# Side-chain replacements in a nanobody against janus-A

The target is sex-regulated protein janus-A from Tenebrionidae.

Target sequence: MSVIPQVADADIDPNGVFKYILIKLTCPNSDGKIEEKNIVRGYASCPYHSDINDKVTEELQNLKSAKTIRDWRTKVLGGGRINHDSEAKNIKVYGYSQGYGKADHEITVEILKKKYCDYNITWSDEGY

Starting nanobody, numbered sequentially rather than by an antibody scheme: EVQLVESGGGVVQPGGSLRLSCAASGFTFSTNNMYWYRQAAGIERELIASIYDDGITNYVDSVKGRFTISRDNSENTMYLQMNSLRAEDTGLYYCASVIWYETPRTLRSEFYWGQGTLVTVSS

Co-folded model of the target and the binder:
Amino acid sequence: MSVIPQVADADIDPNGVFKYILIKLTCPNSDGKIEEKNIVRGYASCPYHSDINDKVTEELQNLKSAKTIRDWRTKVLGGGRINHDSEAKNIKVYGYSQGYGKADHEITVEILKKKYCDYNITWSDEGY
Amino acid sequence: EVQLVESGGGVVQPGGSLRLSCAASGFTFSTNNMYWYRQAAGIERELIASIYDDGITNYVDSVKGRFTISRDNSENTMYLQMNSLRAEDTGLYYCASVIWYETPRTLRSEFYWGQGTLVTVSS
Repeated sequence: MSVIPQVADADIDPNGVFKYILIKLTCPNSDGKIEEKNIVRGYASCPYHSDINDKVTEELQNLKSAKTIRDWRTKVLGGGRINHDSEAKNIKVYGYSQGYGKADHEITVEILKKKYCDYNITWSDEGY
Repeated sequence: EVQLVESGGGVVQPGGSLRLSCAASGFTFSTNNMYWYRQAAGIERELIASIYDDGITNYVDSVKGRFTISRDNSENTMYLQMNSLRAEDTGLYYCASVIWYETPRTLRSEFYWGQGTLVTVSS
């Protein structure tokens, strides 16, 4: 049975300008296959991109402890910032992480469009 | 080269016992989770037991209380003690592991499998 749907594709704060990271998640499953997807995480409570990865590590470890997933590995593919305006239904993805580099924001936008299907979602390689 | 070699299969009567072994080489055994799968005729392989690098074990309900997975990191060997065997336990038993290959730019992973050892439970 597939286990990767138990991990949300995107989890970001509902409003504000905050750092985000794009992560490749890899989970072996009970069918003897490797499941993988990219996930997006971003929180205003995280002053550094590495703090976001710490929260994601805790999320995944909690799922493993609950036996929702059996094992996992992650690779941070880069970071940036998100400007999320839920009232206007706008999201802008931009910037980069000093430590992790610039994420491919086009990938992040495609992920966010699935959750925020009624939004205007844009990206830019400019900014910090 | 990653190798997983199972042994210990055979023919046994219902209620009997067998001990399977999996000899591993070509990777750091002590830091990898290890798995036993079985495949009955006409059925997909199914996970039956796992043992993590820290020694934590998991079992599917059909084998709980009858099967015990263990590992010996000094011998690079995993075991499956099978007690109270039933006809439905008949099948090929595979050991498996996932090997992760991480570089600064990428993460790749692969399931590796042994050849399987046959267990037949018949009266």

All structures and binding outcomes here are computer predictions, not measurements.

## 1. Asn33 to Lys

Replacing Asn33 with Lys in the binder's CDR1 ranks lower than the starting sequence, which remains the template, the best design so far. Asn33 hydrogen-bonds to target Asp71, whereas the Lys variant has no reliably predicted pose. Lysine could complement the aspartate's charge, but a short amide probably fits the spacing better.

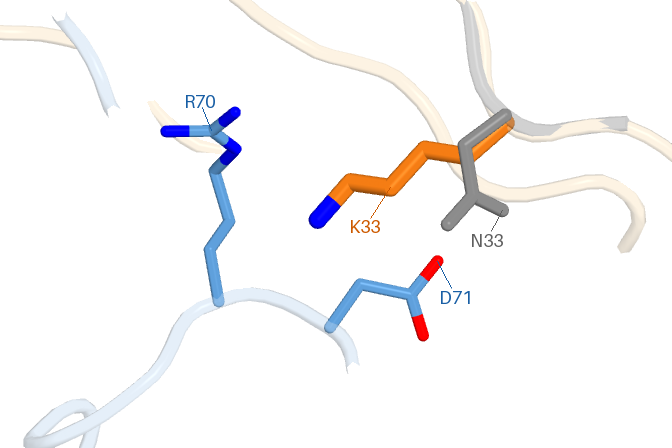
Asn33 to Lys, overlaid on the template's pose, with the old side chain gray, the new one orange, and target Arg70 and Asp71 blue. Throughout, dashed lines are the polar contacts of just the one model drawn; the text follows the consensus of the predictions, so the two can differ.

## 2. Tyr35 to Phe

Tyr35 to Phe, also in CDR1, ranks far lower. The tyrosine only grazes target Arg70 and Asp71, yet without its hydroxyl the binder cannot be placed with confidence. Such light contacts do not explain so large a drop on this template.

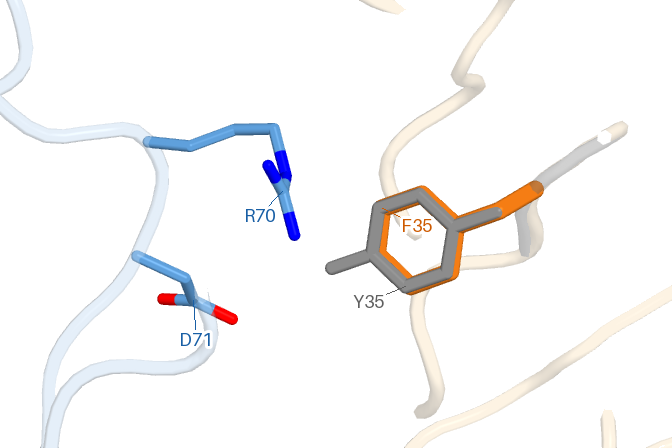
Tyr35 to Phe, overlaid on the template's pose, beside target Arg70 and Asp71.

## 3. Asn58 to Asp

With Asn58 to Asp in CDR2, the design ranks higher and becomes the template. A hydrogen bond to target Lys67 gives way to a salt bridge with target Arg70. Aspartate keeps nearly the same shape, so the gain likely comes from bringing negative charge to this basic stretch of loop.

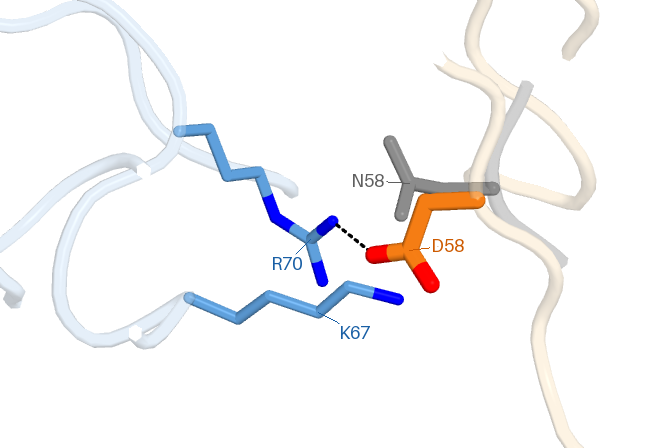
Asn58 to Asp, with target Lys67 and Arg70.

## 4. Ser109 to Tyr

The CDR3 replacement Ser109 to Tyr ranks far below the new template. Serine lightly touches target strand residues Thr26 and Ile34, and the variant has no dependable pose. There may be too little room against these strands for an aromatic ring.

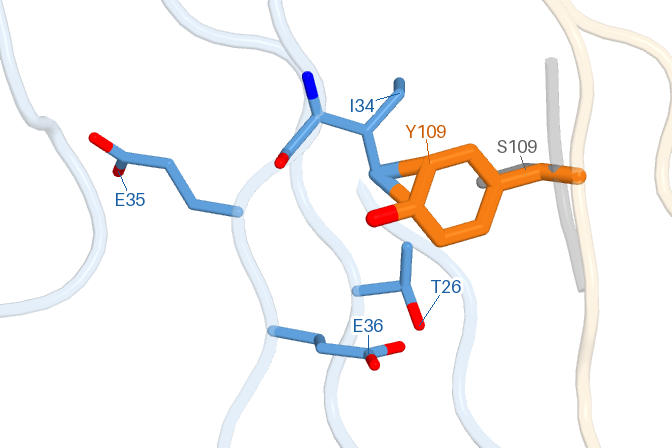
Ser109 to Tyr, with target Thr26, Ile34, Glu35 and Glu36.

## 5. Tyr35 to Glu

Tyr35 to Glu ranks far lower. In the template, the ring just reaches target Asp71; with glutamate, the binding arrangement is uncertain. Losing the aromatic surface and placing one acid near another could both contribute.

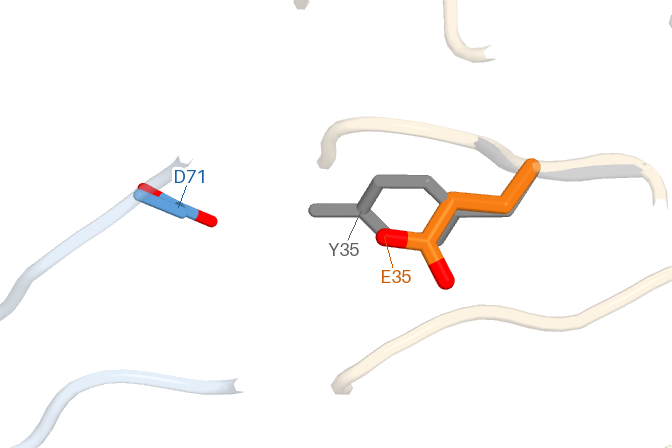
Tyr35 to Glu, overlaid on the template's pose, near target Asp71.

## 6. Val98 to Ile

A much lower rank follows from Val98 to Ile in CDR3. Valine rests against target Pro28 and Ile34, but no convincing complex emerges with isoleucine. Both are hydrophobic and beta-branched, which suggests that even one extra carbon crowds this site.

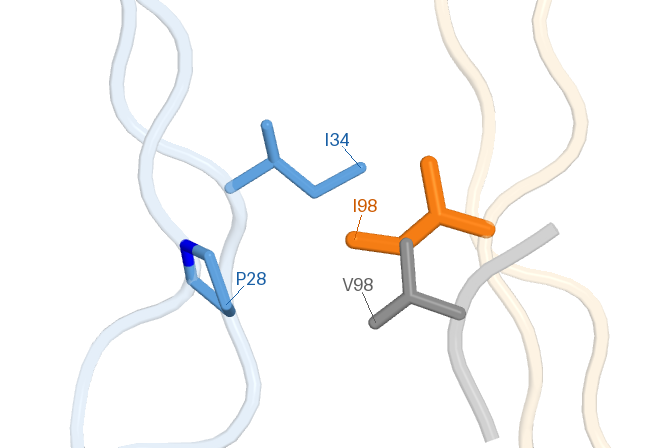
Val98 to Ile, with target Pro28 and Ile34.

## 7. Leu107 to Ser

Changing Leu107 to Ser in CDR3 lowers the rank sharply. Leucine lies along target Arg73, Thr74 and Lys75, while its backbone hydrogen-bonds to target Lys24. The variant cannot be positioned reliably. Arginine and lysine have long hydrocarbon stems, which a small, polar serine probably cannot cover as leucine does.

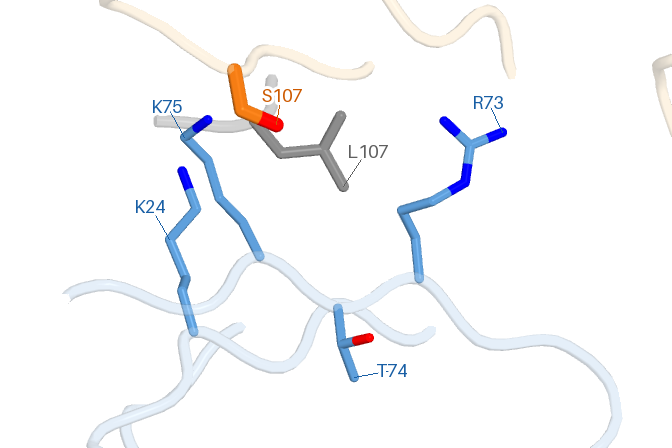
Leu107 to Ser, with target Lys24, Arg73, Thr74 and Lys75.

## 8. Val98 to Ala

Val98 to Ala ranks far lower. Alanine lacks the two methyl groups that help valine reach target Pro28 and Ile34, and the resulting pose is doubtful. Together with trial 6, this points to a narrow size requirement at position 98.

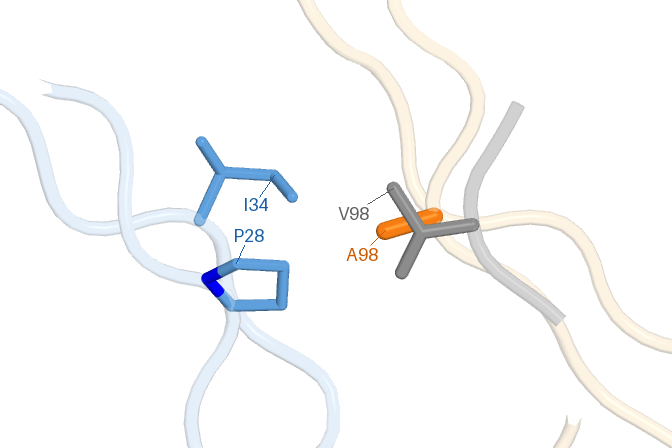
Val98 to Ala, with target Pro28 and Ile34.

## 9. Thr106 to Asn

The rank is essentially unchanged by Thr106 to Asn in CDR3, so the template keeps threonine. Either residue hydrogen-bonds to target Lys24, which may explain why they are interchangeable. Binder Tyr35 also gains a hydrogen bond to target Asp71, without evident benefit.

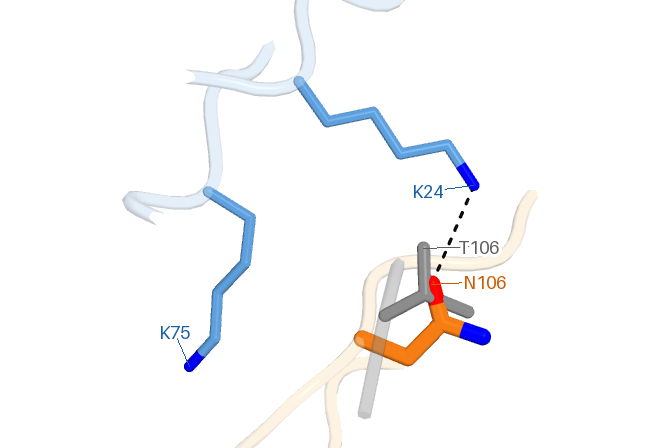
Thr106 to Asn, with target Lys24 and Lys75.

## 10. Leu107 to Thr

Leu107 to Thr ranks lower. The packing along target residues 73 to 75 and the backbone hydrogen bond to target Lys24 dwindle to glancing contacts with Lys24 and Lys75. Binder Glu102 also shifts its salt bridge from target Lys75 to Arg73. Like serine, threonine seems too short and polar to cover this strand.

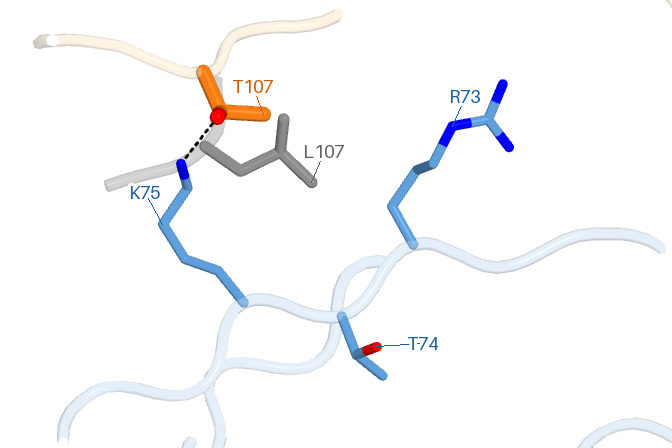
Leu107 to Thr, with target Arg73, Thr74 and Lys75.

## 11. Asp58 to Arg

Reversing a charge with Asp58 to Arg puts the design far below the template. The acid that paired with target Arg70 is gone, and no trustworthy pose remains. The order at this position, acidic above neutral above basic, fits an electrostatic preference, although arginine's bulk may also matter.

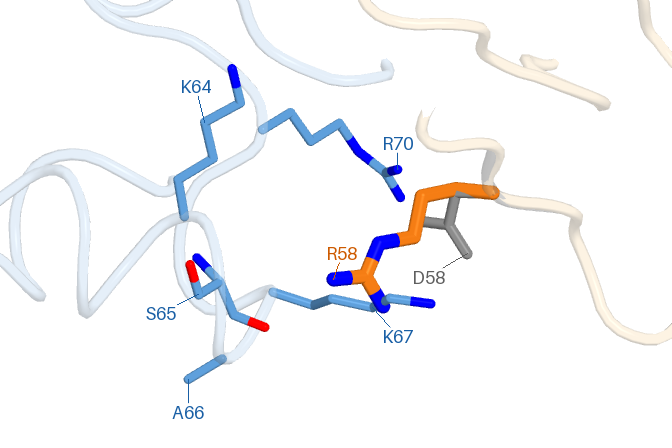
Asp58 to Arg, overlaid on the template's pose, near target Lys64, Lys67 and Arg70.

## 12. Thr31 to Asp

In CDR1, Thr31 to Asp ranks lower. Threonine has no persistent contact with the target, and aspartate only brushes target Arg73, forming no salt bridge. The contacts leave the decline unexplained.

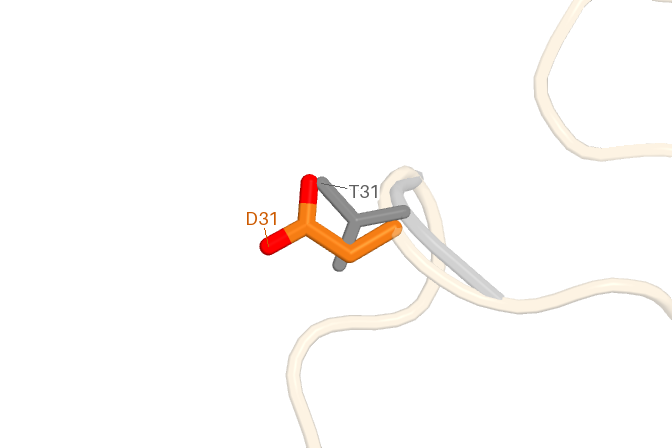
Thr31 to Asp, with the template overlaid on the variant's pose and no target residue close enough to draw.

## 13. Thr106 to Arg

The variant carrying Thr106 to Arg ranks lower. It loses the hydrogen bond to target Lys24 and merely skims target Lys75. Compact, neutral polar residues such as threonine and asparagine presumably suit these lysines better than a long cation.

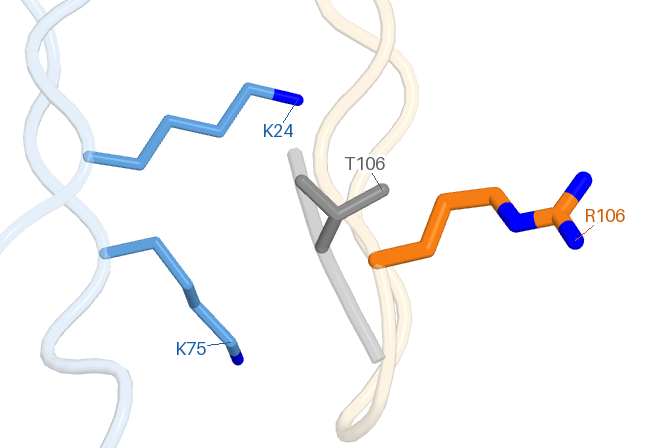
Thr106 to Arg, with target Lys24 and Lys75.

## 14. Tyr35 to Phe

Tyr35 to Phe, now made on the template containing Asp58, ranks higher and is carried forward. Where tyrosine grazed target Asp71, phenylalanine packs against target Ile69, a natural partner for a nonpolar ring. Binder Trp100 gains a hydrogen bond to target Asp71 and packing against Asp71 and Trp72. These gains apparently outweigh the loss of binder Tyr37's hydrogen bond to the target Gly32 backbone, and of packing by binder Tyr52 and Val98 against target Lys64 and Ile34, respectively.

The same replacement ranks far lower in trial 2, where the template differs only at position 58. Its effect may therefore depend on Asp58, though variation between predictions could also contribute.

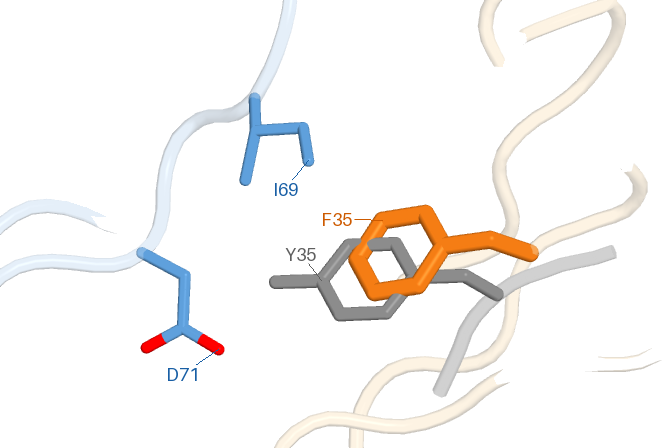
Tyr35 to Phe, with target Ile69 and Asp71.

## 15. Ile56 to Asp

Ile56 to Asp in CDR2 ranks below the updated template. A faint contact with target Arg70 becomes a faint one with target Lys67, and binder Asp58 gains a salt bridge to that lysine. However, binder Phe35 loses its packing against target Ile69, while binder Tyr52 and Trp100 lose their hydrogen bonds to the target's Arg70 backbone and Asp71, respectively. The added ion pair appears not to repay these losses.

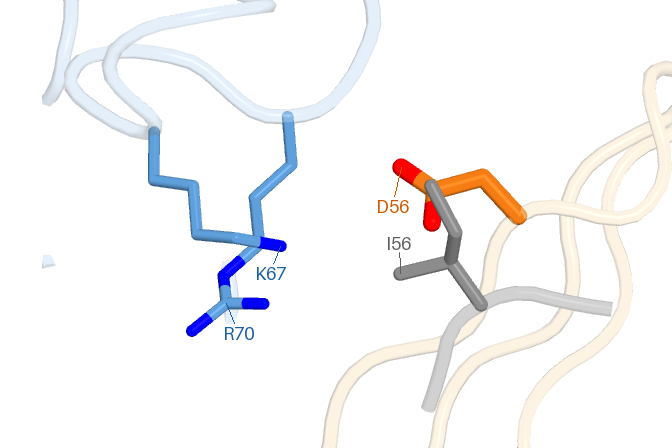
Ile56 to Asp, with target Lys67 and Arg70.

## 16. Ser109 to Ala

Ser109 to Ala ranks higher and joins the template. Serine scarcely meets target Thr26 and Ile34, whereas alanine settles against Ile34, although binder Pro104 loses a backbone hydrogen bond to target Lys75. Considered alongside trial 4, the result suggests a site suited to a small, nonpolar side chain.

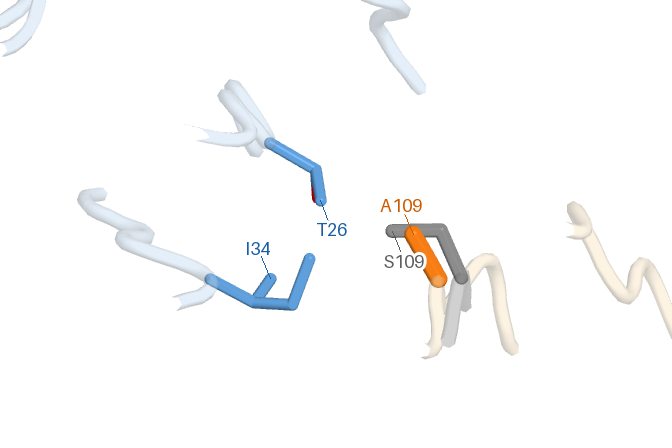
Ser109 to Ala, with target Thr26 and Ile34.

## 17. Arg108 to Gln

Arg108 to Gln in CDR3 ranks about level with the template, which retains arginine. Neither side chain holds a lasting contact with the target, consistent with a position that contributes little to the interface.

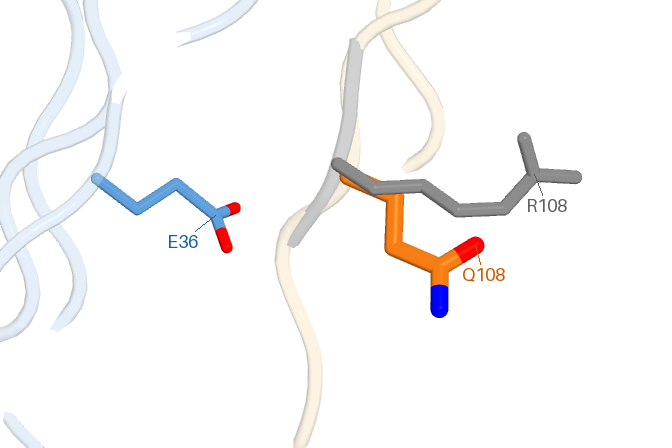
Arg108 to Gln, with target Glu36.

## The final design and what the target favors

The best design combines Tyr35 to Phe, Asn58 to Asp and Ser109 to Ala. It ranks far higher than the start, and its interface is predicted with moderate confidence.

Final sequence: EVQLVESGGGVVQPGGSLRLSCAASGFTFSTNNMFWYRQAAGIERELIASIYDDGITDYVDSVKGRFTISRDNSENTMYLQMNSLRAEDTGLYYCASVIWYETPRTLRAEFYWGQGTLVTVSS

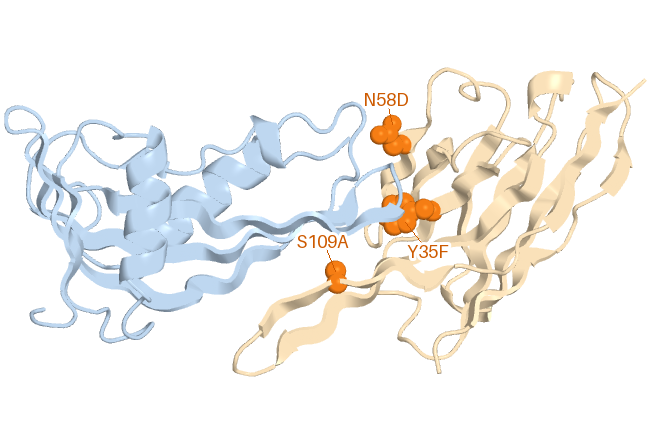
The final complex, with the target pale blue, the binder pale orange and the side chains that differ from the start as orange spheres.

The predictions favor closely fitted nonpolar side chains on the binder: Val98 against target Pro28, Ala109 against target Ile34, Leu107 along target Arg73 to Lys75 and, with Asp58 present, Phe35 against target Ile69. Binder Tyr37, Leu47, Tyr52, Trp100, Phe111 and Trp113 supply further packing, and Glu102 pairs with target Lys75, though no trial varies them.

Among the binder's polar positions, the predictions favor asparagine at 33 for target Asp71, a compact hydrogen-bonding residue at 106, and an acid at 58, although its salt bridge to target Arg70 is not among the final contacts. They disfavor positive charge at 33, 58 and 106, acids at 31, 35 and 56, a short polar residue at 107, a large ring at 109, and a step up or down in size from valine at 98.